The antibody Fv covered a surface of a YHS domain protein from Bacteroidota where loops bearing tyrosines lay beside a helix with exposed glutamates. All structures and outcomes here were predicted by computer, so experiments might show different effects on binding.

Target sequence: MRKLIFKLMLLYASFLQAQTNQKNGVAIEGHDPVAYFTMNKAVRGSKQLQAKFEDATYYFATIDNKRLFEENPRKYIPQYGGYCAYGMSNGYKAPIEPEAFTIVDGKLYLNYNLEVRKEWQKERDERIKRADANWNKMHKK

Starting Fv: VH: QVQLVQSGAEVKKPGASVKVSCKAFGYTFTDYWMHWVRQAPGQGLEWVGWIIPELGSTRYAQKFQGRVTMTRDTSISTAYMELSRLRSDDTAVYYCARPLGYNTFVLDSWGQGTMVTVSS VL: DIQMTQSPSSVSASVGDRVTIACQASQYIYNVLNWYQQRPGKAPQLLIYKASNLHSGVPSRFSGSGSGTDFTLTINSLQPEDFATYYCQQGYLFTLTFGGGTKLEIK

Structure prediction before any mutation:
Amino acid sequence: MRKLIFKLMLLYASFLQAQTNQKNGVAIEGHDPVAYFTMNKAVRGSKQLQAKFEDATYYFATIDNKRLFEENPRKYIPQYGGYCAYGMSNGYKAPIEPEAFTIVDGKLYLNYNLEVRKEWQKERDERIKRADANWNKMHKK
Amino acid sequence: QVQLVQSGAEVKKPGASVKVSCKAFGYTFTDYWMHWVRQAPGQGLEWVGWIIPELGSTRYAQKFQGRVTMTRDTSISTAYMELSRLRSDDTAVYYCARPLGYNTFVLDSWGQGTMVTVSS
Amino acid sequence: DIQMTQSPSSVSASVGDRVTIACQASQYIYNVLNWYQQRPGKAPQLLIYKASNLHSGVPSRFSGSGSGTDFTLTINSLQPEDFATYYCQQGYLFTLTFGGGTKLEIK
Repeated sequence: MRKLIFKLMLLYASFLQAQTNQKNGVAIEGHDPVAYFTMNKAVRGSKQLQAKFEDATYYFATIDNKRLFEENPRKYIPQYGGYCAYGMSNGYKAPIEPEAFTIVDGKLYLNYNLEVRKEWQKERDERIKRADANWNKMHKK
Repeated sequence: QVQLVQSGAEVKKPGASVKVSCKAFGYTFTDYWMHWVRQAPGQGLEWVGWIIPELGSTRYAQKFQGRVTMTRDTSISTAYMELSRLRSDDTAVYYCARPLGYNTFVLDSWGQGTMVTVSS
Repeated sequence: DIQMTQSPSSVSASVGDRVTIACQASQYIYNVLNWYQQRPGKAPQLLIYKASNLHSGVPSRFSGSGSGTDFTLTINSLQPEDFATYYCQQGYLFTLTFGGGTKLEIK
């Protein structure tokens, strides 16, 4: 009975505090956030090379990428907690595919899939402005 | 194997609210989105909205904004749709529907429907 | 809002006939168009997804075609069980809209 209550409490706490899009505590479906900037592609990280930042764990493909992240995590984490940028421009959180990414002005944006990314690109500047406002409103204290 | 079982028929007066449930069987509830679709007697299908059970995120058709609330309880694999300030033209069969795999906006599995009658 | 215009609203046909049903989107939706069959008193059933893909268990006499804004459902050699109402549905960019339906009646 107490173990079940702890499991339910952990589940509720995860829902209430989950600011970062994650599966089993791991952001970006285990893809390396630094590799997006250094290699311009979605690269799977290793469980053996990880770092925690805020409410999520990030995996890295190399020890160098892990070190870069630890020096400045906010440089590499995706915008909007790693939720879909198109969805956020419309005021809702949606999942992503790691391959559906774009870097704009040194910031990482993720989308639901490549098709949604194409649509997001058509009105990108306006959608970023709306998504920034929506994200800030959802997460103002 | 996949089965969506909805709550029973409801009779309501104008101005009331109704909450319809949809219990999922035969799959991991949090892996799939859930859609709600209604059909007035003798009329076509009308999308009401969707919910992402894992996230709790929702989106509603503009017609229902401000009157509909979609929720879920992941511990019992159940989705809910609540419609408030009922009118006679809300009389319809309300369906829940689950997507076809990764095709999130392709509706594969449907509940049996819940008749909601709004009569003055 | 993406509107779906379905035509005709009804059609009478005989067993063995070929029937086509048209669906037009108010804007470009690529191939994100699905077709459903609904028999009286039953929930809808998926026939075709993404314009032309037959759902599992659907007879090959059903086919779908089109892209962009104009889509067609074709039923070759109608069978008695095909007399039902048919709906198209767009699923582009996180929203869904159904066509008004086409009632297929036995002649």

Residues were numbered sequentially along each chain, without an antibody numbering scheme. Each mutant was built on and compared with the working design, the best so far, initially the starting Fv.

## Mutant 1

Heavy-chain L55E and S57A were combined with light-chain V32L. In CDR-H2, L55 had rested against target Y83 and A94, and S57 had hydrogen-bonded to the target K93 backbone. V32, in CDR-L1, had grazed target E115. The mutant was predicted to bind far worse. It had no reliable pose, and although alanine could not make the serine's side-chain bond, no single substitution could be blamed.

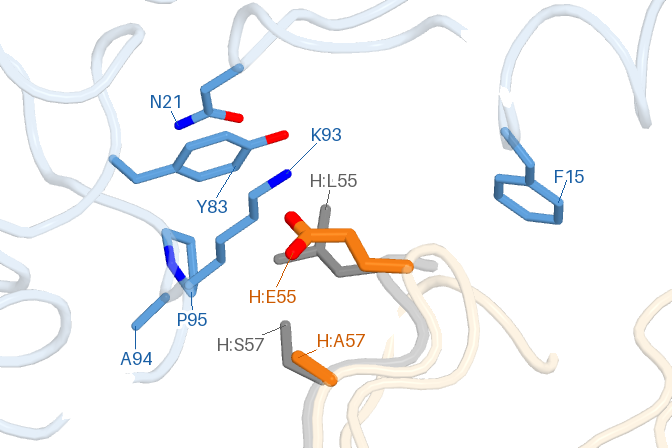
Heavy-chain L55E and S57A near target Y83, K93 and A94, with old side chains gray, new ones orange and target residues blue. Throughout, dashed lines are the polar contacts of just the one model drawn; only those that persist from model to model count as bonds in the text.

## Mutant 2

Heavy-chain S57Y changed only the serine bonded to the target K93 backbone. It underperformed badly in silico, and its placement was uncertain. A large ring probably could not fit where the small hydroxyl had approached the backbone.

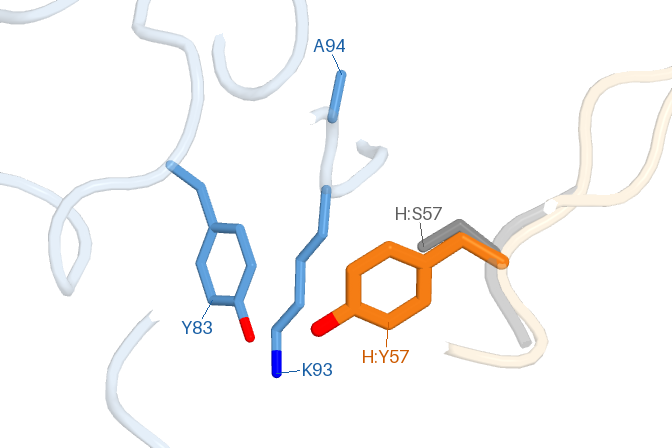
Heavy-chain S57Y beside target Y83, K93 and A94.

## Mutant 3

Heavy-chain T58L accompanied light-chain Y92N and L93Y. T58 had brushed target Y92. In CDR-L3, light-chain Y92 had hydrogen-bonded to target E119, and L93 had lain against target Y86, V116 and E119. Predicted binding was much worse. No dependable pose emerged, leaving crowding by the new tyrosine as just one possibility.

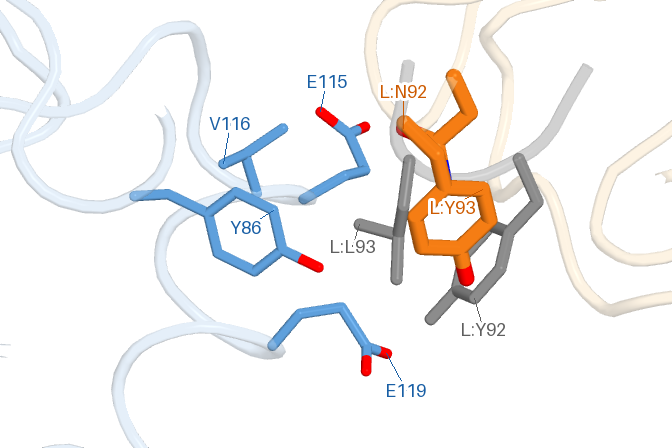
Light-chain L93Y and Y92N with target Y86, E115, V116 and E119.

## Mutant 4

Light-chain Y92R replaced the tyrosine bonded to target E119. The mutant underperformed in silico. Its contacts could not be assigned, but nearby glutamates were evidently not enough to make arginine useful in this background.

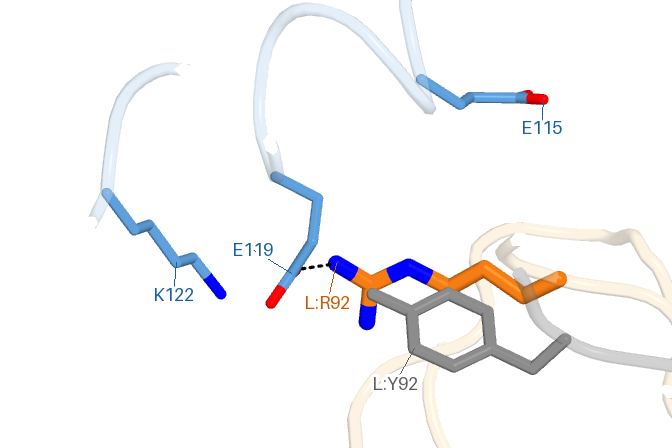
Light-chain Y92R near target E115, E119 and K122.

## Mutant 5

Heavy-chain T104P altered a CDR-H3 threonine that had hydrogen-bonded to target Y112. It was predicted to bind worse and gave no trustworthy pose. Proline lacks both a hydroxyl and a backbone NH, and may have cost the bond or bent the loop.

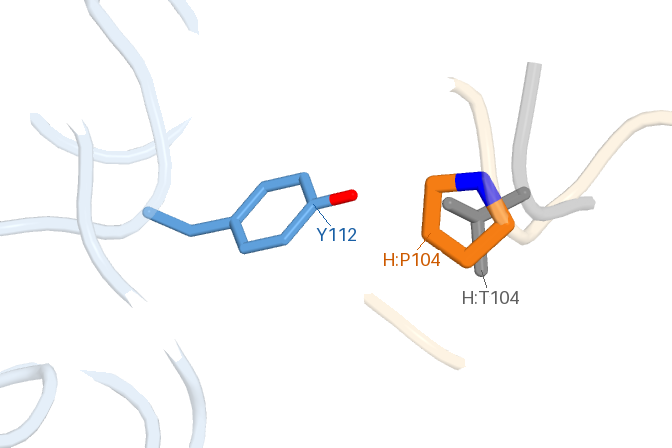
Heavy-chain T104P beside target Y112.

## Mutant 6

Heavy-chain I52A shortened a CDR-H2 side chain in light contact with target K93, A94 and P95. Modelled binding worsened. The pose was unresolved, but isoleucine may have filled space or braced its neighbours in a way alanine could not.

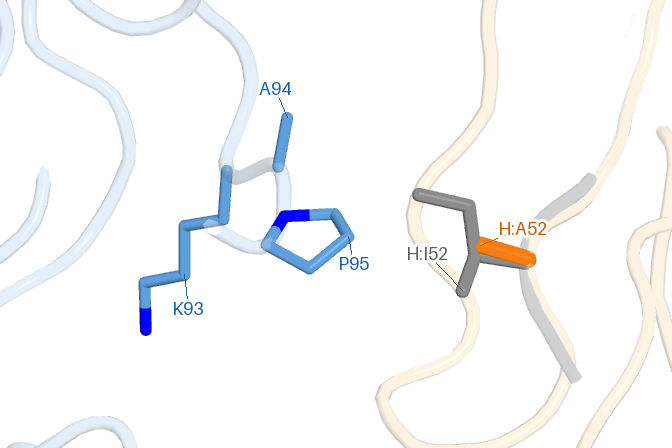
Heavy-chain I52A with target K93, A94 and P95.

## Mutant 7

Heavy-chain W50I removed a CDR-H2 tryptophan that had pressed against target Y92. In silico, it underperformed by a wide margin. No clear pose remained, perhaps because isoleucine could not offer the tyrosine a broad aromatic face.

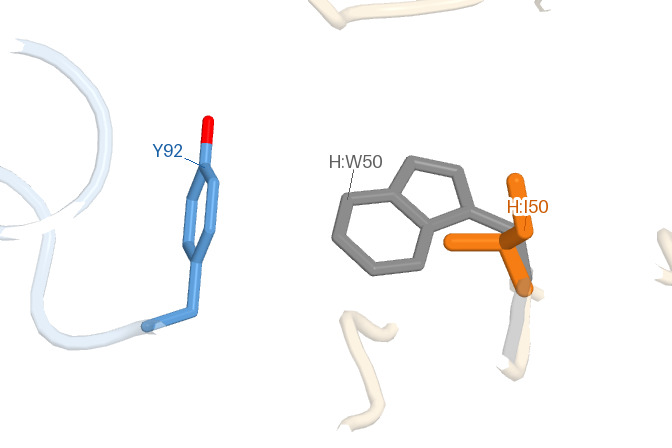
Heavy-chain W50I beside target Y92.

## Mutant 8

Heavy-chain L55D and R59K came with light-chain L93Y. L55 had contacted target Y83 and A94, R59 in CDR-H2 had leaned on and hydrogen-bonded to target Y92, and L93 had met target Y86, V116 and E119. The combination was predicted to bind far worse and could not be placed reliably. L93Y had now appeared in two poor mutants, though never alone.

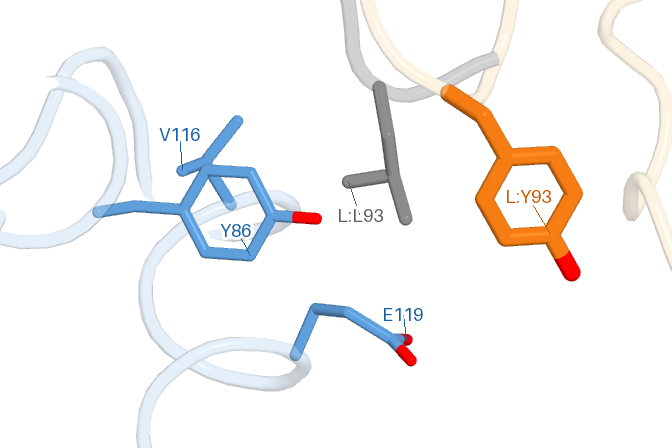
Light-chain L93Y near target Y86, V116 and E119.

## Mutant 9

Heavy-chain Y102R changed a CDR-H3 tyrosine with no consistent target contact. This mutant greatly outperformed the start in silico and became the working design. The arginine only grazed target Y112, so direct contacts did not explain the gain. Attraction to acidic target residues such as E29 or E97 was plausible.

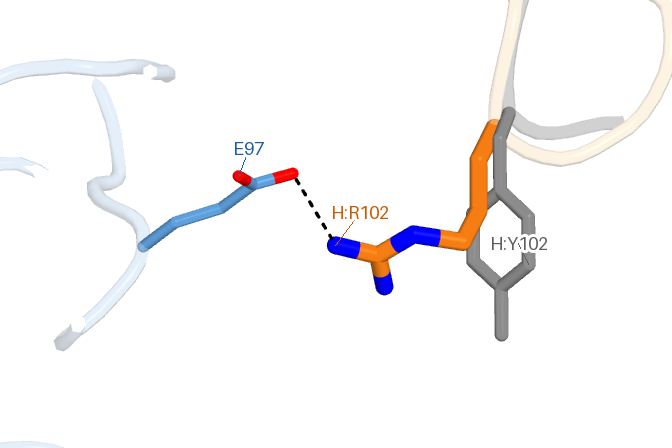
Heavy-chain Y102R with target E97.

## Mutant 10

Heavy-chain S57I and R59N were joined by light-chain L93K. S57 had bonded to the target K93 backbone, R59 had engaged target Y92, and L93 had rested on target V116 and E119. Computed binding fell sharply, with no credible pose. Lost hydrogen bonds or a charge beside nonpolar V116 could have contributed.

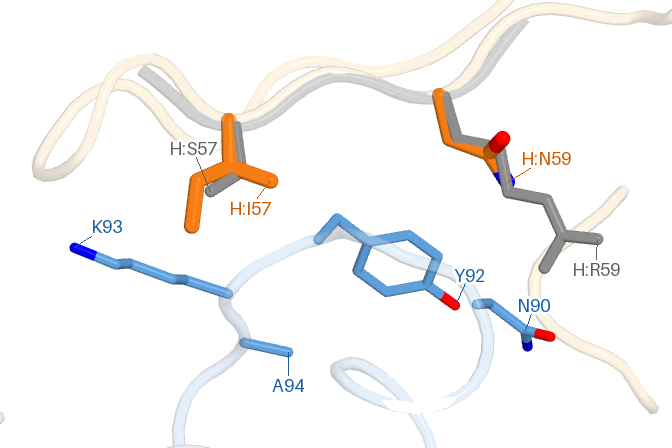
Heavy-chain S57I and R59N near target Y92, K93 and A94.

## Mutant 11

Heavy-chain L55E and T104V were combined with light-chain Y92R. L55 had lain against target Y83 and K93, T104 had bonded to target Y112, and light-chain Y92 had touched and bonded to target E119. The mutant was predicted to bind better, and all three substitutions entered the working design.

The pose shifted. Heavy-chain E55 lay along target K93 and hydrogen-bonded to its backbone, while V104 nestled against target P95 and Y112, bonding to the latter through its own backbone. Light-chain R92 formed salt bridges with target E115 and E119, despite sitting near positive K122. Heavy-chain W33 gained contact with target Y92 and A94, and I52 with Y92, whereas S57 lost its backbone bond and R59 its packing on that tyrosine.

Since Y92R alone had underperformed, its effect apparently depended on the surrounding sequence or pose. No substitution could take sole credit.

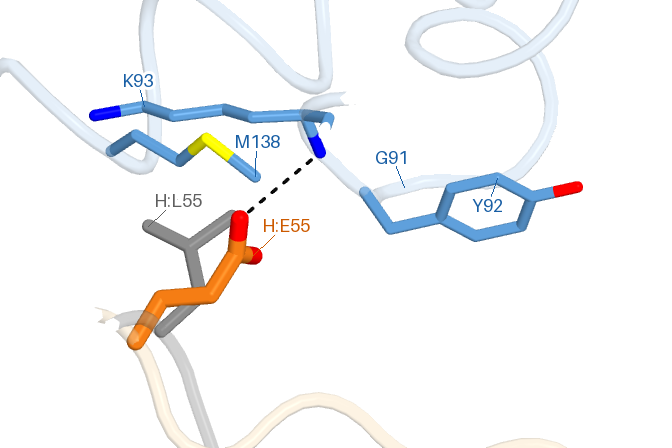
Heavy-chain L55E with target G91, Y92, K93 and M138.

## Mutant 12

Heavy-chain S57I replaced a serine that now only skimmed target G91 and Y92. It underperformed the working design in silico. Isoleucine did make contact with target Y92, so the loss suggested that this position suited a small polar residue even without the earlier bond.

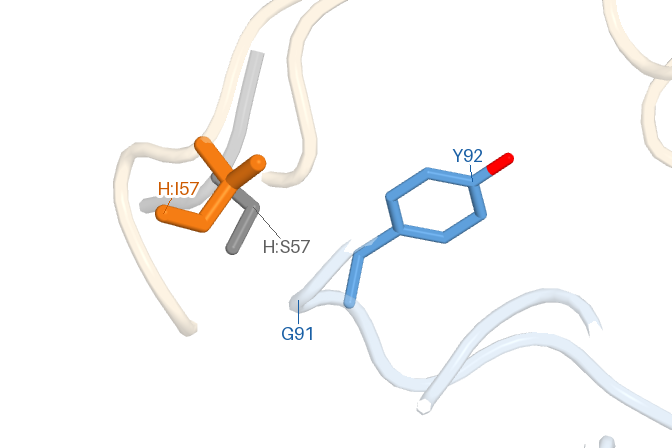
Heavy-chain S57I beside target G91 and Y92.

## Mutant 13

Heavy-chain F105L exchanged a CDR-H3 ring that had rested on target Y112. Predicted to bind better, this mutant became the working design. Leucine scarcely reached Y112, so the contacts offered no explanation, though a smaller residue might have eased crowding in the loop.

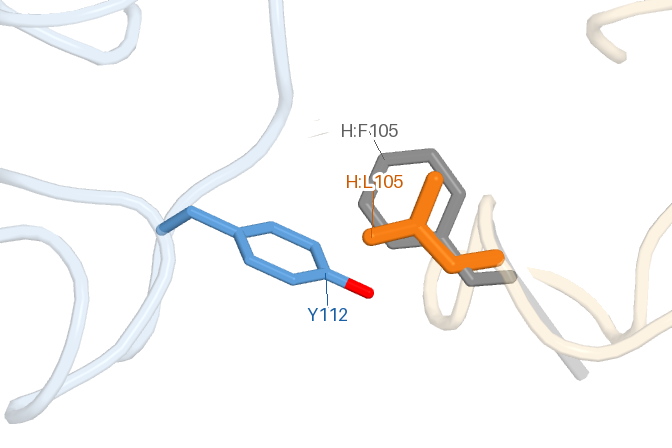
Heavy-chain F105L near target Y112.

## Mutant 14

Heavy-chain W33E replaced the CDR-H1 tryptophan spanning target Y92, A94 and P95. It underperformed severely in silico. Glutamate touched and hydrogen-bonded to target Y112, and the pose moved. Heavy-chain W50 and I52 left target Y92 for P95 and A94, respectively, and heavy-chain E55 lost its backbone bond. The new contacts, including a salt bridge from heavy-chain D31 to target K23, apparently could not replace the aromatic packing.

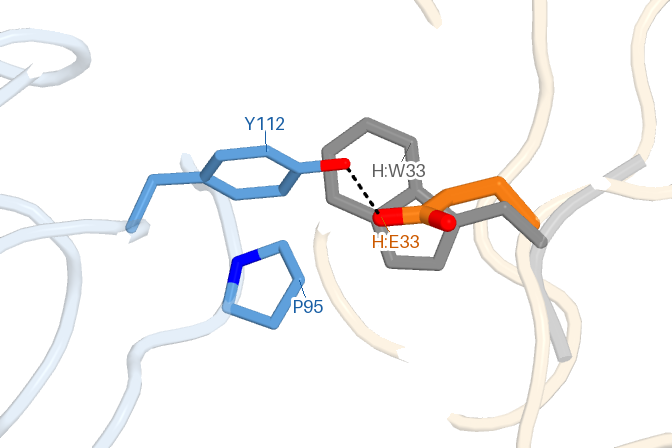
Heavy-chain W33E with target P95 and Y112.

## Mutant 15

Heavy-chain V104W enlarged the valine lying against target P95 and Y112. The prediction was for far worse binding. Tryptophan kept those contacts and the backbone bond, but heavy-chain W33 lost target Y92, and heavy-chain R102 traded target P95 for K23. The extra bulk probably displaced its neighbours.

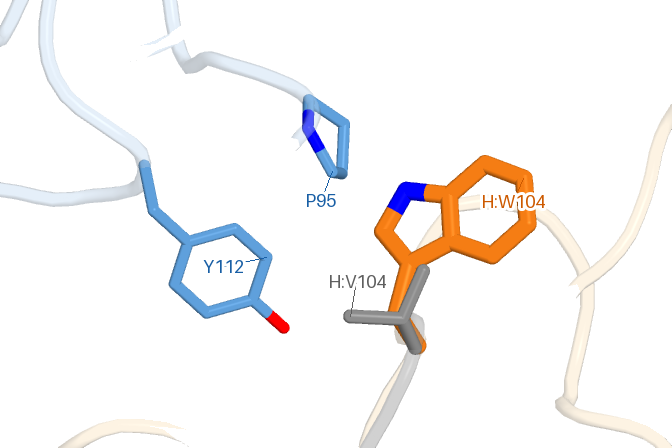
Heavy-chain V104W beside target P95 and Y112.

## Mutant 16

Light-chain R92S removed an arginine that had formed a salt bridge with target E119 while close to target K122. Predicted binding was essentially unchanged, and the working design kept arginine. Serine hydrogen-bonded to target E115, which, along with reduced repulsion, may have offset the lost bridge.

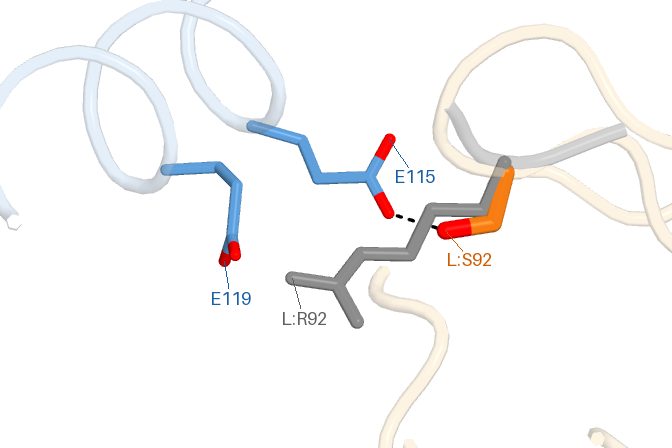
Light-chain R92S near target E115 and E119.

## Mutant 17

Light-chain Y30Q changed a CDR-L1 tyrosine resting against target E115. It performed comparably in silico and was not carried forward. Glutamine made only glancing contact with E115, suggesting that the ring had contributed little.

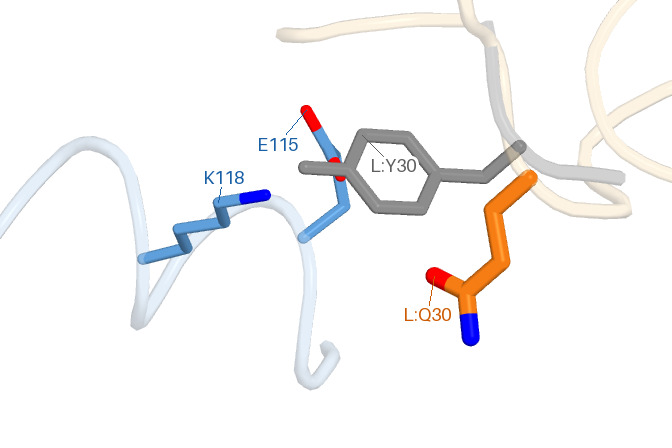
Light-chain Y30Q with target E115 and K118.

## What the predictions favored

The best design was mutant 13, carrying heavy-chain L55E, Y102R, T104V and F105L with light-chain Y92R. It was predicted to bind far better than the start, with a confidently modelled interface.

Final Fv: VH: QVQLVQSGAEVKKPGASVKVSCKAFGYTFTDYWMHWVRQAPGQGLEWVGWIIPEEGSTRYAQKFQGRVTMTRDTSISTAYMELSRLRSDDTAVYYCARPLGRNVLVLDSWGQGTMVTVSS VL: DIQMTQSPSSVSASVGDRVTIACQASQYIYNVLNWYQQRPGKAPQLLIYKASNLHSGVPSRFSGSGSGTDFTLTINSLQPEDFATYYCQQGRLFTLTFGGGTKLEIK

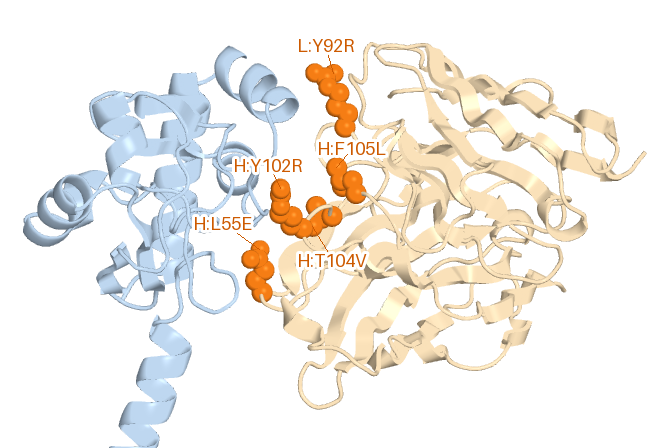
The whole final complex, with the target pale blue, the binder pale orange and side chains that differ from the start as orange spheres.

The predictions favored aromatic and nonpolar cover for target Y92, A94 and P95, supplied by heavy-chain W33, W50 and I52. Light-chain L93 and F94 extended that cover to target V116, although L93 was never changed alone and F94 was never varied. Near target Y112, moderately sized side chains were preferred: valine at heavy-chain 104 and leucine at 105.

Among the charges, arginine at heavy-chain 102 had the clearest support, and in the final model it formed a salt bridge with target E29. Heavy-chain E55, bonded to the target K93 backbone, was supported only in combination. Light-chain 92 and 30, facing the acidic helix, tolerated serine and glutamine, respectively.

On the heavy chain, the predictions argued against giving up the tryptophans at 33 and 50, trimming I52, enlarging S57, or placing proline or tryptophan at 104.